The target is a DUF7344 domain-containing protein from Natronosalvus.

Target sequence: MSKTRPMVRNREVAYRVLANPRQRRLLTTLAERGRDSVDGLVEAVTRRECLPDDDAEDRRRVRRDVHVSLVHVHLPMVADHGLIEYDRDEGDVALLDGSGSAAFEGVLELAVSEA

Starting minibinder sequence: SKLYKQAEKYTKRLRDTYRAFKRIMRNGDSDDDDDRIEIRYAVQSFRYFYRKALQYLNEIEASSDDSDDVDRLLRKFIRAVNILQDALDFIESR

Predicted structure:
Amino acid sequence: MSKTRPMVRNREVAYRVLANPRQRRLLTTLAERGRDSVDGLVEAVTRRECLPDDDAEDRRRVRRDVHVSLVHVHLPMVADHGLIEYDRDEGDVALLDGSGSAAFEGVLELAVSEA
Amino acid sequence: SKLYKQAEKYTKRLRDTYRAFKRIMRNGDSDDDDDRIEIRYAVQSFRYFYRKALQYLNEIEASSDDSDDVDRLLRKFIRAVNILQDALDFIESR
């Protein structure tokens, strides 16, 4: 009896996770902080996407889009790859590897080497 | 009483959820508002996790019953199916 292989640790993970700029930003933020709330991650991603000249209505629109996409798509997807723990009910997010920057860079390095 | 009973239950739920999703998408009439964006993301989430659920199910069926990986894969499968149901419930509520 042999054990099944580990979950994907290759270019497919890198392509899926790192292709999206919001997923890159949330992982970078977690690598710096270890953990954050959904609201804190929304702030970090929104700040990167807002332009200096955006008015309050445009900033609210960007923030809502970021919040909805993180909750419905990005956080569940990144958690499914085993990179974070995401508590939907409490809105808590934590990096699972403990060495987030190194793991993130390793995944990124795989994506670059594909070329 | 066994992992097979859970897998069968959630496989049926996966099929039922997918059929309901396809029916809604065929009738995809959003009167839109500020919720159109959220529906779009929920649809994206549904499509992603449907593919993952099928992948986990295939891996479970290929594994031995005594593998520690089967229990882990079953948890991932159930989680994916529950995410699908949540996305569908959200879309239907709009």

All structures here are models, and the effects on binding are estimates that have not been tested experimentally.

The first variant of the binder is p.Tyr41Asp/p.Arg51Gln/p.Ser63Thr. Tyr41, in helix 2, hydrogen-bonds to target Asp65 and lies against Asp65, Val68, Ser69 and Val73; the other two residues make no lasting contact. The predicted interaction with the target suffers, and the starting design remains the current lead. No reliable pose emerges, plausibly because a short carboxylate cannot cover the surface that the ring did.

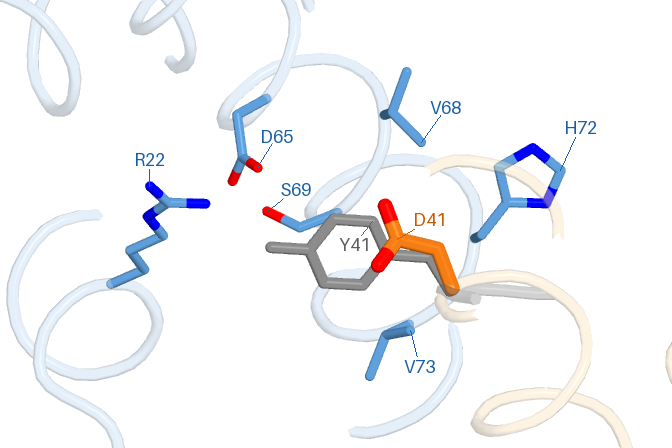
Substitution p.Tyr41Asp overlaid on the earlier pose near target Asp65, Val68, Ser69 and Val73, with the old side chain gray, the new one orange and target residues blue. In every panel, a dashed line is a polar contact in that particular model; the discussion ignores those that don't recur across predictions.

The variant p.Glu38Phe/p.Tyr41Gln/p.Leu73Ile replaces the same tyrosine, the noncontacting Leu73, and Glu38, which forms a salt bridge with target Arg64 and rests on Val68. According to the prediction, it is far worse at holding the target. Its placement is uncertain, and losing both a charge pair and the ring may be responsible.

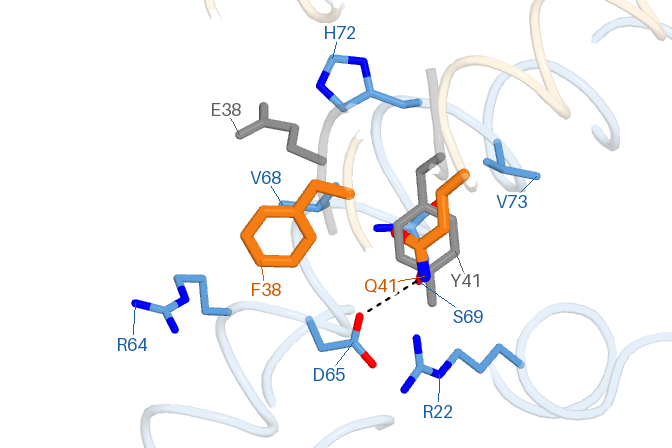
Substitutions p.Glu38Phe/p.Tyr41Gln near target Arg64, Asp65 and Val68.

In p.Tyr48Phe/p.Lys52Glu, the original Tyr48 lies against target Met77 and hydrogen-bonds to His81, while Lys52 pairs with target Asp80. Predicted binding goes down sharply, with no dependable pose. Phenylalanine lacks the hydrogen-bonding hydroxyl, and glutamate would set a negative charge against Asp80; either could contribute.

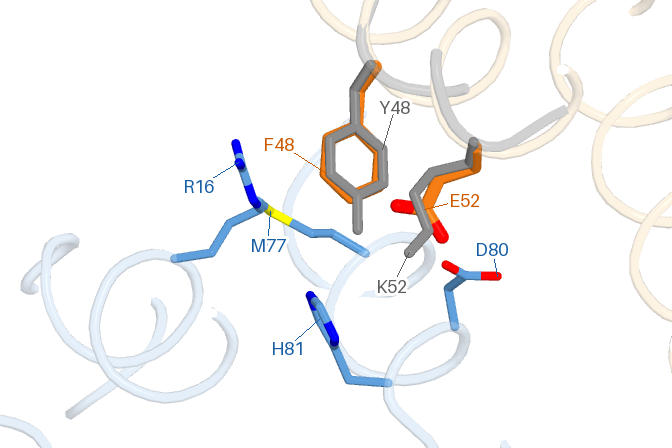
Substitutions p.Tyr48Phe/p.Lys52Glu overlaid on the earlier pose near target Met77, Asp80 and His81.

The variant p.Ser45Gln/p.Tyr56Trp alters Ser45, which sits against target His72 and hydrogen-bonds to its backbone, and Tyr56, which hydrogen-bonds to target Asp80. The modeled interaction suffers greatly, and the complex is poorly defined. Glutamine may be too large so close to the target helix, and tryptophan cannot reproduce the geometry of the tyrosine hydroxyl.

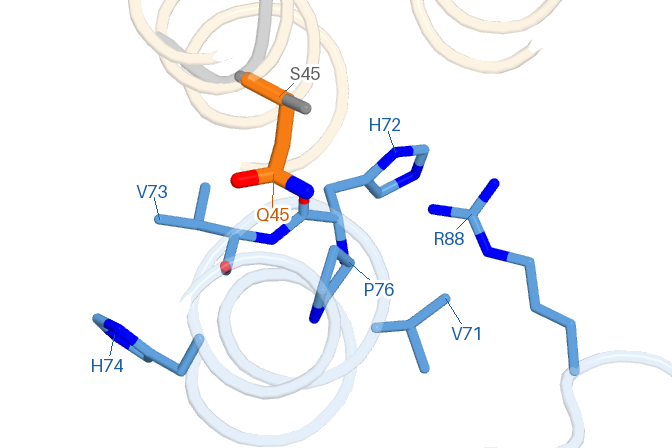
Substitution p.Ser45Gln overlaid on the earlier pose near target His72 and Val73.

In p.Ile37Leu/p.Leu73Ser, the original Ile37 only grazes target Asp65, and Leu73, in helix 3, has no steady partner on the target. The prediction makes this binder much worse at holding the target, with no trustworthy pose. The contacts do not explain this, although altered packing within the binder is possible.

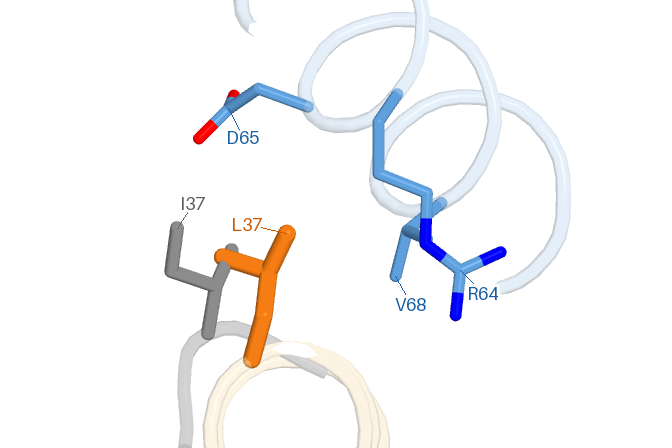
Substitution p.Ile37Leu near target Arg64, Asp65 and Val68.

The variant p.Ala42Gln/p.Glu59Met/p.Asp69Trp replaces Ala42, which brushes target His72, and two residues without lasting contacts. Computed binding falls steeply, and no clear pose forms. Crowding near His72 is conceivable, but the cause remains unresolved.

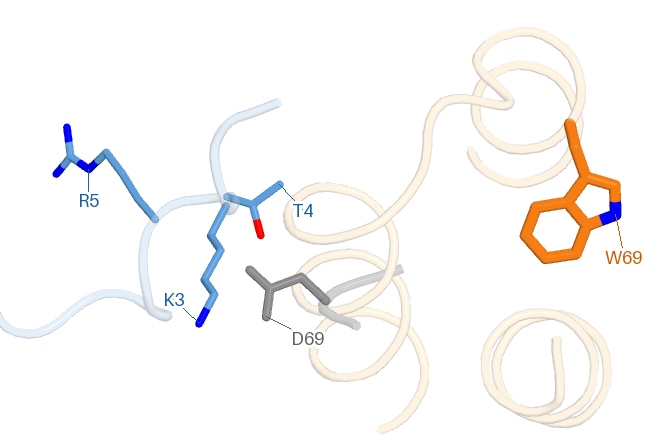
Substitution p.Asp69Trp overlaid on the earlier pose with target Lys3, Thr4 and Arg5.

With p.Tyr41His/p.Lys52Arg/p.Arg72Phe, the substitutions fall on the ring over target Asp65, the lysine paired with target Asp80, and the noncontacting Arg72. The predicted interaction benefits greatly, and this variant becomes the current lead. His41 keeps the hydrogen bond to Asp65 and the packing on Asp65, Val68 and Ser69, though not on Val73. Arg52 retains the salt bridge, and Phe72 makes no steady contact. Elsewhere in the binder, Lys76 gains a salt bridge to Asp80 and Phe90 now reaches Val68. Conserved chemistry and these additions may explain the gain, but no single substitution can be credited.

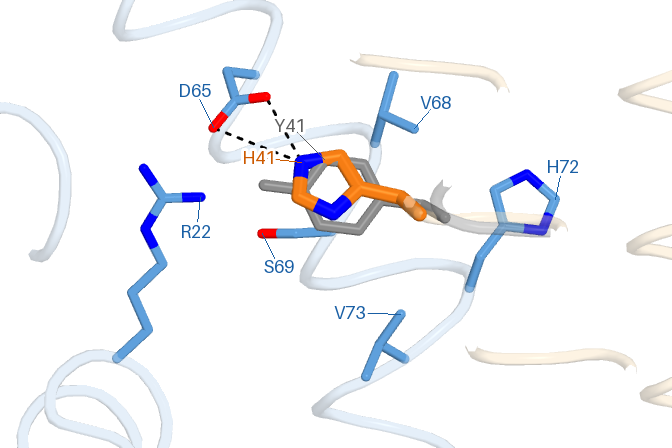
Substitution p.Tyr41His near target Asp65, Val68, Ser69 and Val73.

The variant p.Asp34Tyr/p.Lys76His changes Asp34, which pairs with target Arg61, and Lys76, which engages target Asp80 through both a salt bridge and a backbone hydrogen bond. It is predicted to hold the target far less well than the current lead, and lacks a reliable pose. Both charge pairs are probably lost, since tyrosine is neutral and histidine is short and mostly uncharged.

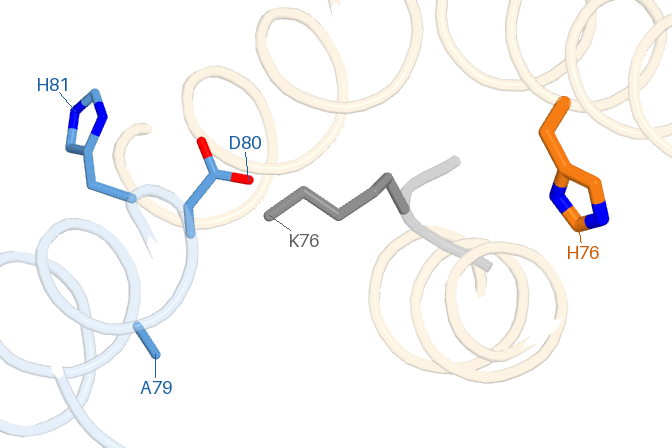
Substitution p.Lys76His overlaid on the earlier pose near target Ala79, Asp80 and His81.

In p.Asp35Ile/p.Gln44Glu, the original Asp35 has no stable contact and Gln44 rests on target Val73. Predicted binding goes up, and both substitutions enter the current lead. Glu44, similar in shape to glutamine, still rests on Val73, and Ile35 remains uninvolved, so the contacts leave the gain unexplained.

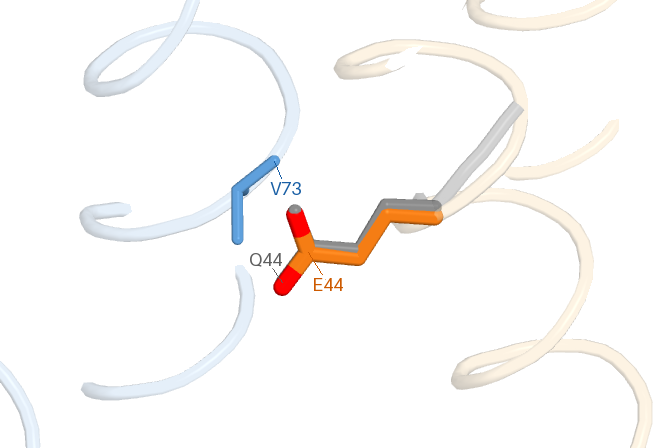
Substitution p.Gln44Glu beside target Val73.

The variant p.His41Lys/p.Phe90Leu replaces the histidine bonded to target Asp65 and the phenylalanine lying on target Val68 and His72. The computed interaction suffers severely, leaving no credible pose. Lysine could in principle pair with Asp65, so the result suggests that the flat packing surface of one or both rings matters.

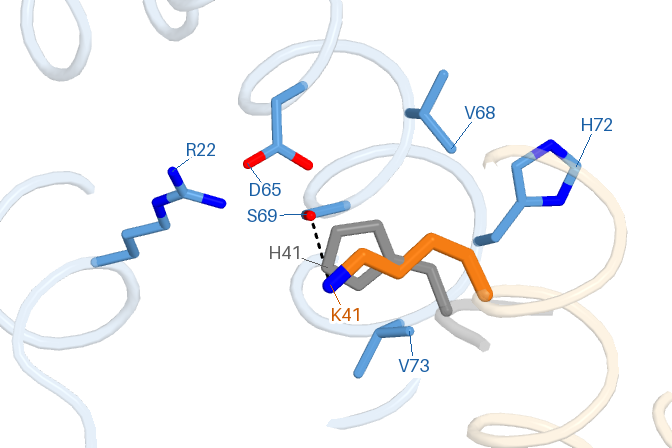
Substitution p.His41Lys near target Asp65, Val68 and Ser69.

In p.Ser45His/p.Arg52Tyr/p.Asp86Arg, the original residues contact target His72, Asp80 and Arg88, respectively, the latter two through salt bridges. According to the prediction, the binder becomes much worse at holding the target, and its position is uncertain. Likely liabilities are bulk at 45, the missing positive charge at 52, and repulsion between the new Arg86 and target Arg88.

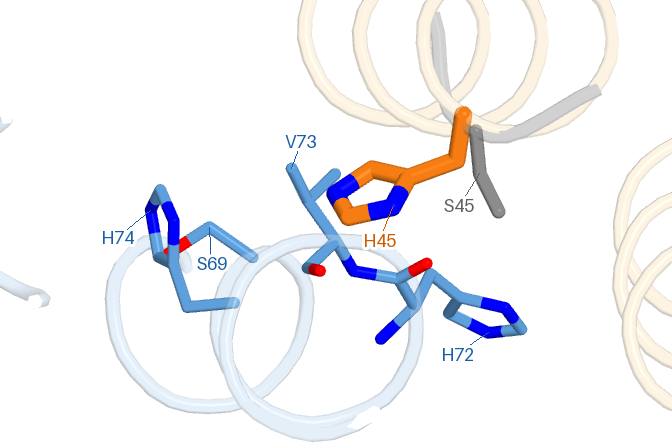
Substitution p.Ser45His overlaid on the earlier pose near target Ser69, His72 and Val73.

The variant p.Asp68Glu/p.Ala87Ser alters the noncontacting Asp68 and Ala87, which lightly touches target His72. Modeled binding drops markedly. Neither new residue contacts the target steadily. Binder Tyr48 gains a hydrogen bond to Asp80 but leaves Arg16, and binder Ile83 loses its packing on Pro76. The interface may have shifted at the expense of nonpolar contact.

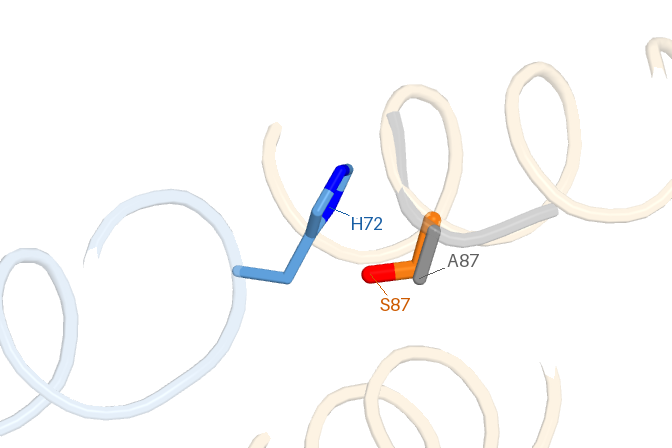
Substitution p.Ala87Ser beside target His72.

In p.Lys76Leu/p.Asp86Glu, the affected residues are the lysine engaging target Asp80 and the aspartate that lies against and pairs with target Arg88. The predicted interaction suffers heavily, with no settled pose. Leucine can form neither of the lysine's polar bonds, which seems the likelier cause, although the longer acid at 86 may also fit poorly.

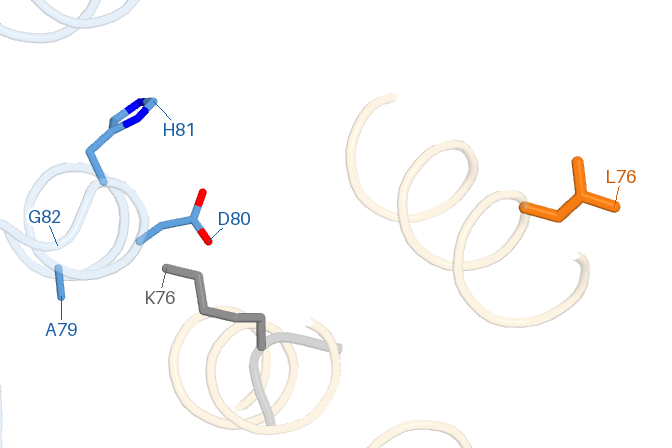
Substitution p.Lys76Leu overlaid on the earlier pose near target Ala79, Asp80 and His81.

The variant p.Glu38Leu/p.Ile83Ser replaces the partner of target Arg64 and the isoleucine covering target Pro76. It is computed to be far worse at holding the target and cannot be placed reliably. Leucine, like phenylalanine earlier, cannot pair with Arg64, and serine probably offers the proline too little nonpolar surface.

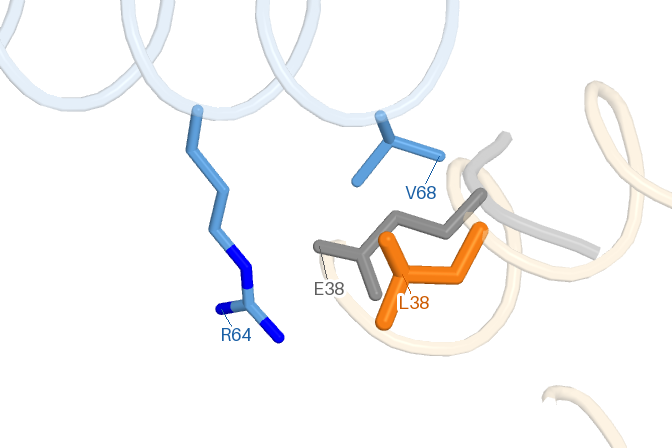
Substitution p.Glu38Leu near target Arg64 and Val68.

With p.Lys76Met/p.Asp86Gln, the residues paired with target Asp80 and Arg88 both become neutral. Predicted binding goes down substantially, again without a defined pose. Methionine approximates the length of lysine, so reach without charge appears insufficient, though the change at 86 confounds this reading.

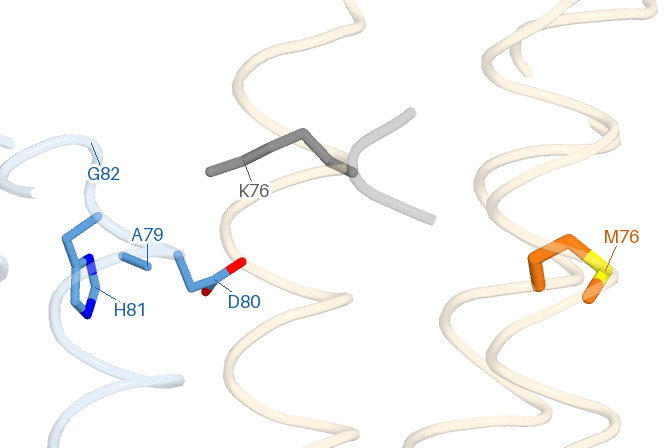
Substitution p.Lys76Met overlaid on the earlier pose near target Ala79, Asp80 and His81.

The variant p.Ser45Gly/p.Asp68Glu replaces the serine bonded to the backbone of target His72, together with the noncontacting Asp68. The modeled interaction benefits, and this becomes the current lead. Gly45 only skims His72 and Val73, Glu68 has no steady contact, and binder Tyr48 leaves target Arg16. The serine's hydrogen bond thus appears dispensable, perhaps because glycine lets the helices sit more comfortably together. Since p.Asp68Glu also accompanied a large predicted loss, its companion substitutions probably account for the difference.

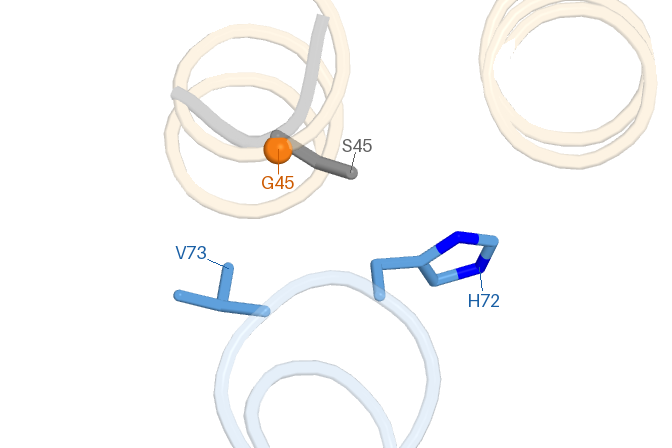
Substitution p.Ser45Gly near target His72 and Val73.

In p.Glu44Gln/p.Gly45Ser/p.Ile83Leu, two positions facing target Val73 and His72 revert, and the residue on target Pro76 changes its branching. According to the prediction, the binder holds the target much less well. Gln44 and Leu83 keep their packing partners, Ser45 recovers its contacts with His72, and binder Tyr48 gains a hydrogen bond to Asp80, but binder Phe49 loses target Met77. Close fit may matter more here than additional hydrogen bonds.

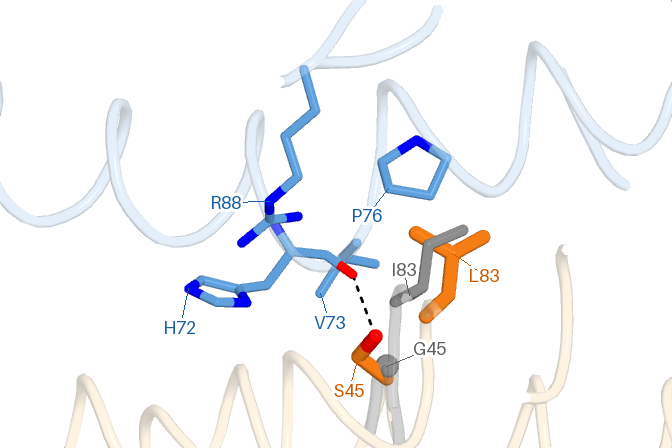
Substitutions p.Gly45Ser/p.Ile83Leu near target His72, Val73 and Pro76.

The best design overall carries p.Asp35Ile/p.Tyr41His/p.Gln44Glu/p.Ser45Gly/p.Lys52Arg/p.Asp68Glu/p.Arg72Phe. Its interface is modeled with confidence, and it is predicted to bind far better than the starting design.

Final sequence: SKLYKQAEKYTKRLRDTYRAFKRIMRNGDSDDDDIRIEIRHAVEGFRYFYRRALQYLNEIEASSDDSEDVDFLLRKFIRAVNILQDALDFIESR

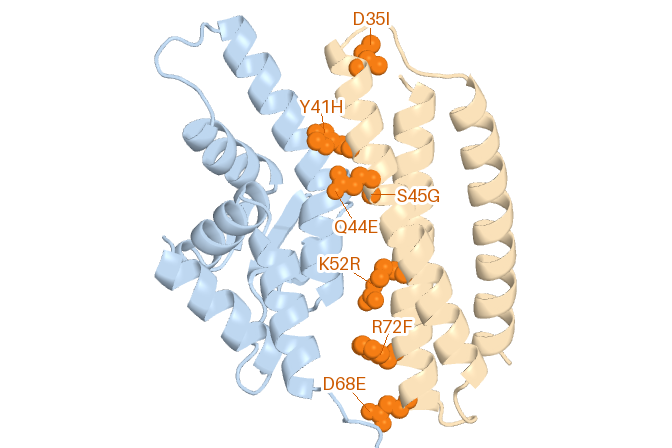
The final complex, with the target pale blue, the binder pale orange and side chains that differ from the start as orange spheres.

The predictions favor a binder whose helices 2 and 3 surround a closely packed center with complementary charges. Acidic residues at binder positions 34, 38 and 86 meet target Arg61, Arg64 and Arg88. Target Asp80 is served by positive residues at 52 and 76 and by the hydroxyl of Tyr56. Position 41 suits a ring that can hydrogen-bond to target Asp65, and Tyr48 similarly combines packing on target Met77 with a bond to His81. Binder Phe49, Ile83 and Phe90 supply nonpolar cover for target Pro76, Met77, Val68 and His72, while Glu44 rests on target Val73 and position 45 is best kept very small.

The same predictions argue against neutralizing or reversing the paired charges, removing the rings at 41 and 90, adding bulk at 45, or assuming that residues with little target contact are free to change. Because every variant combines substitutions, these preferences remain inferences for any single position.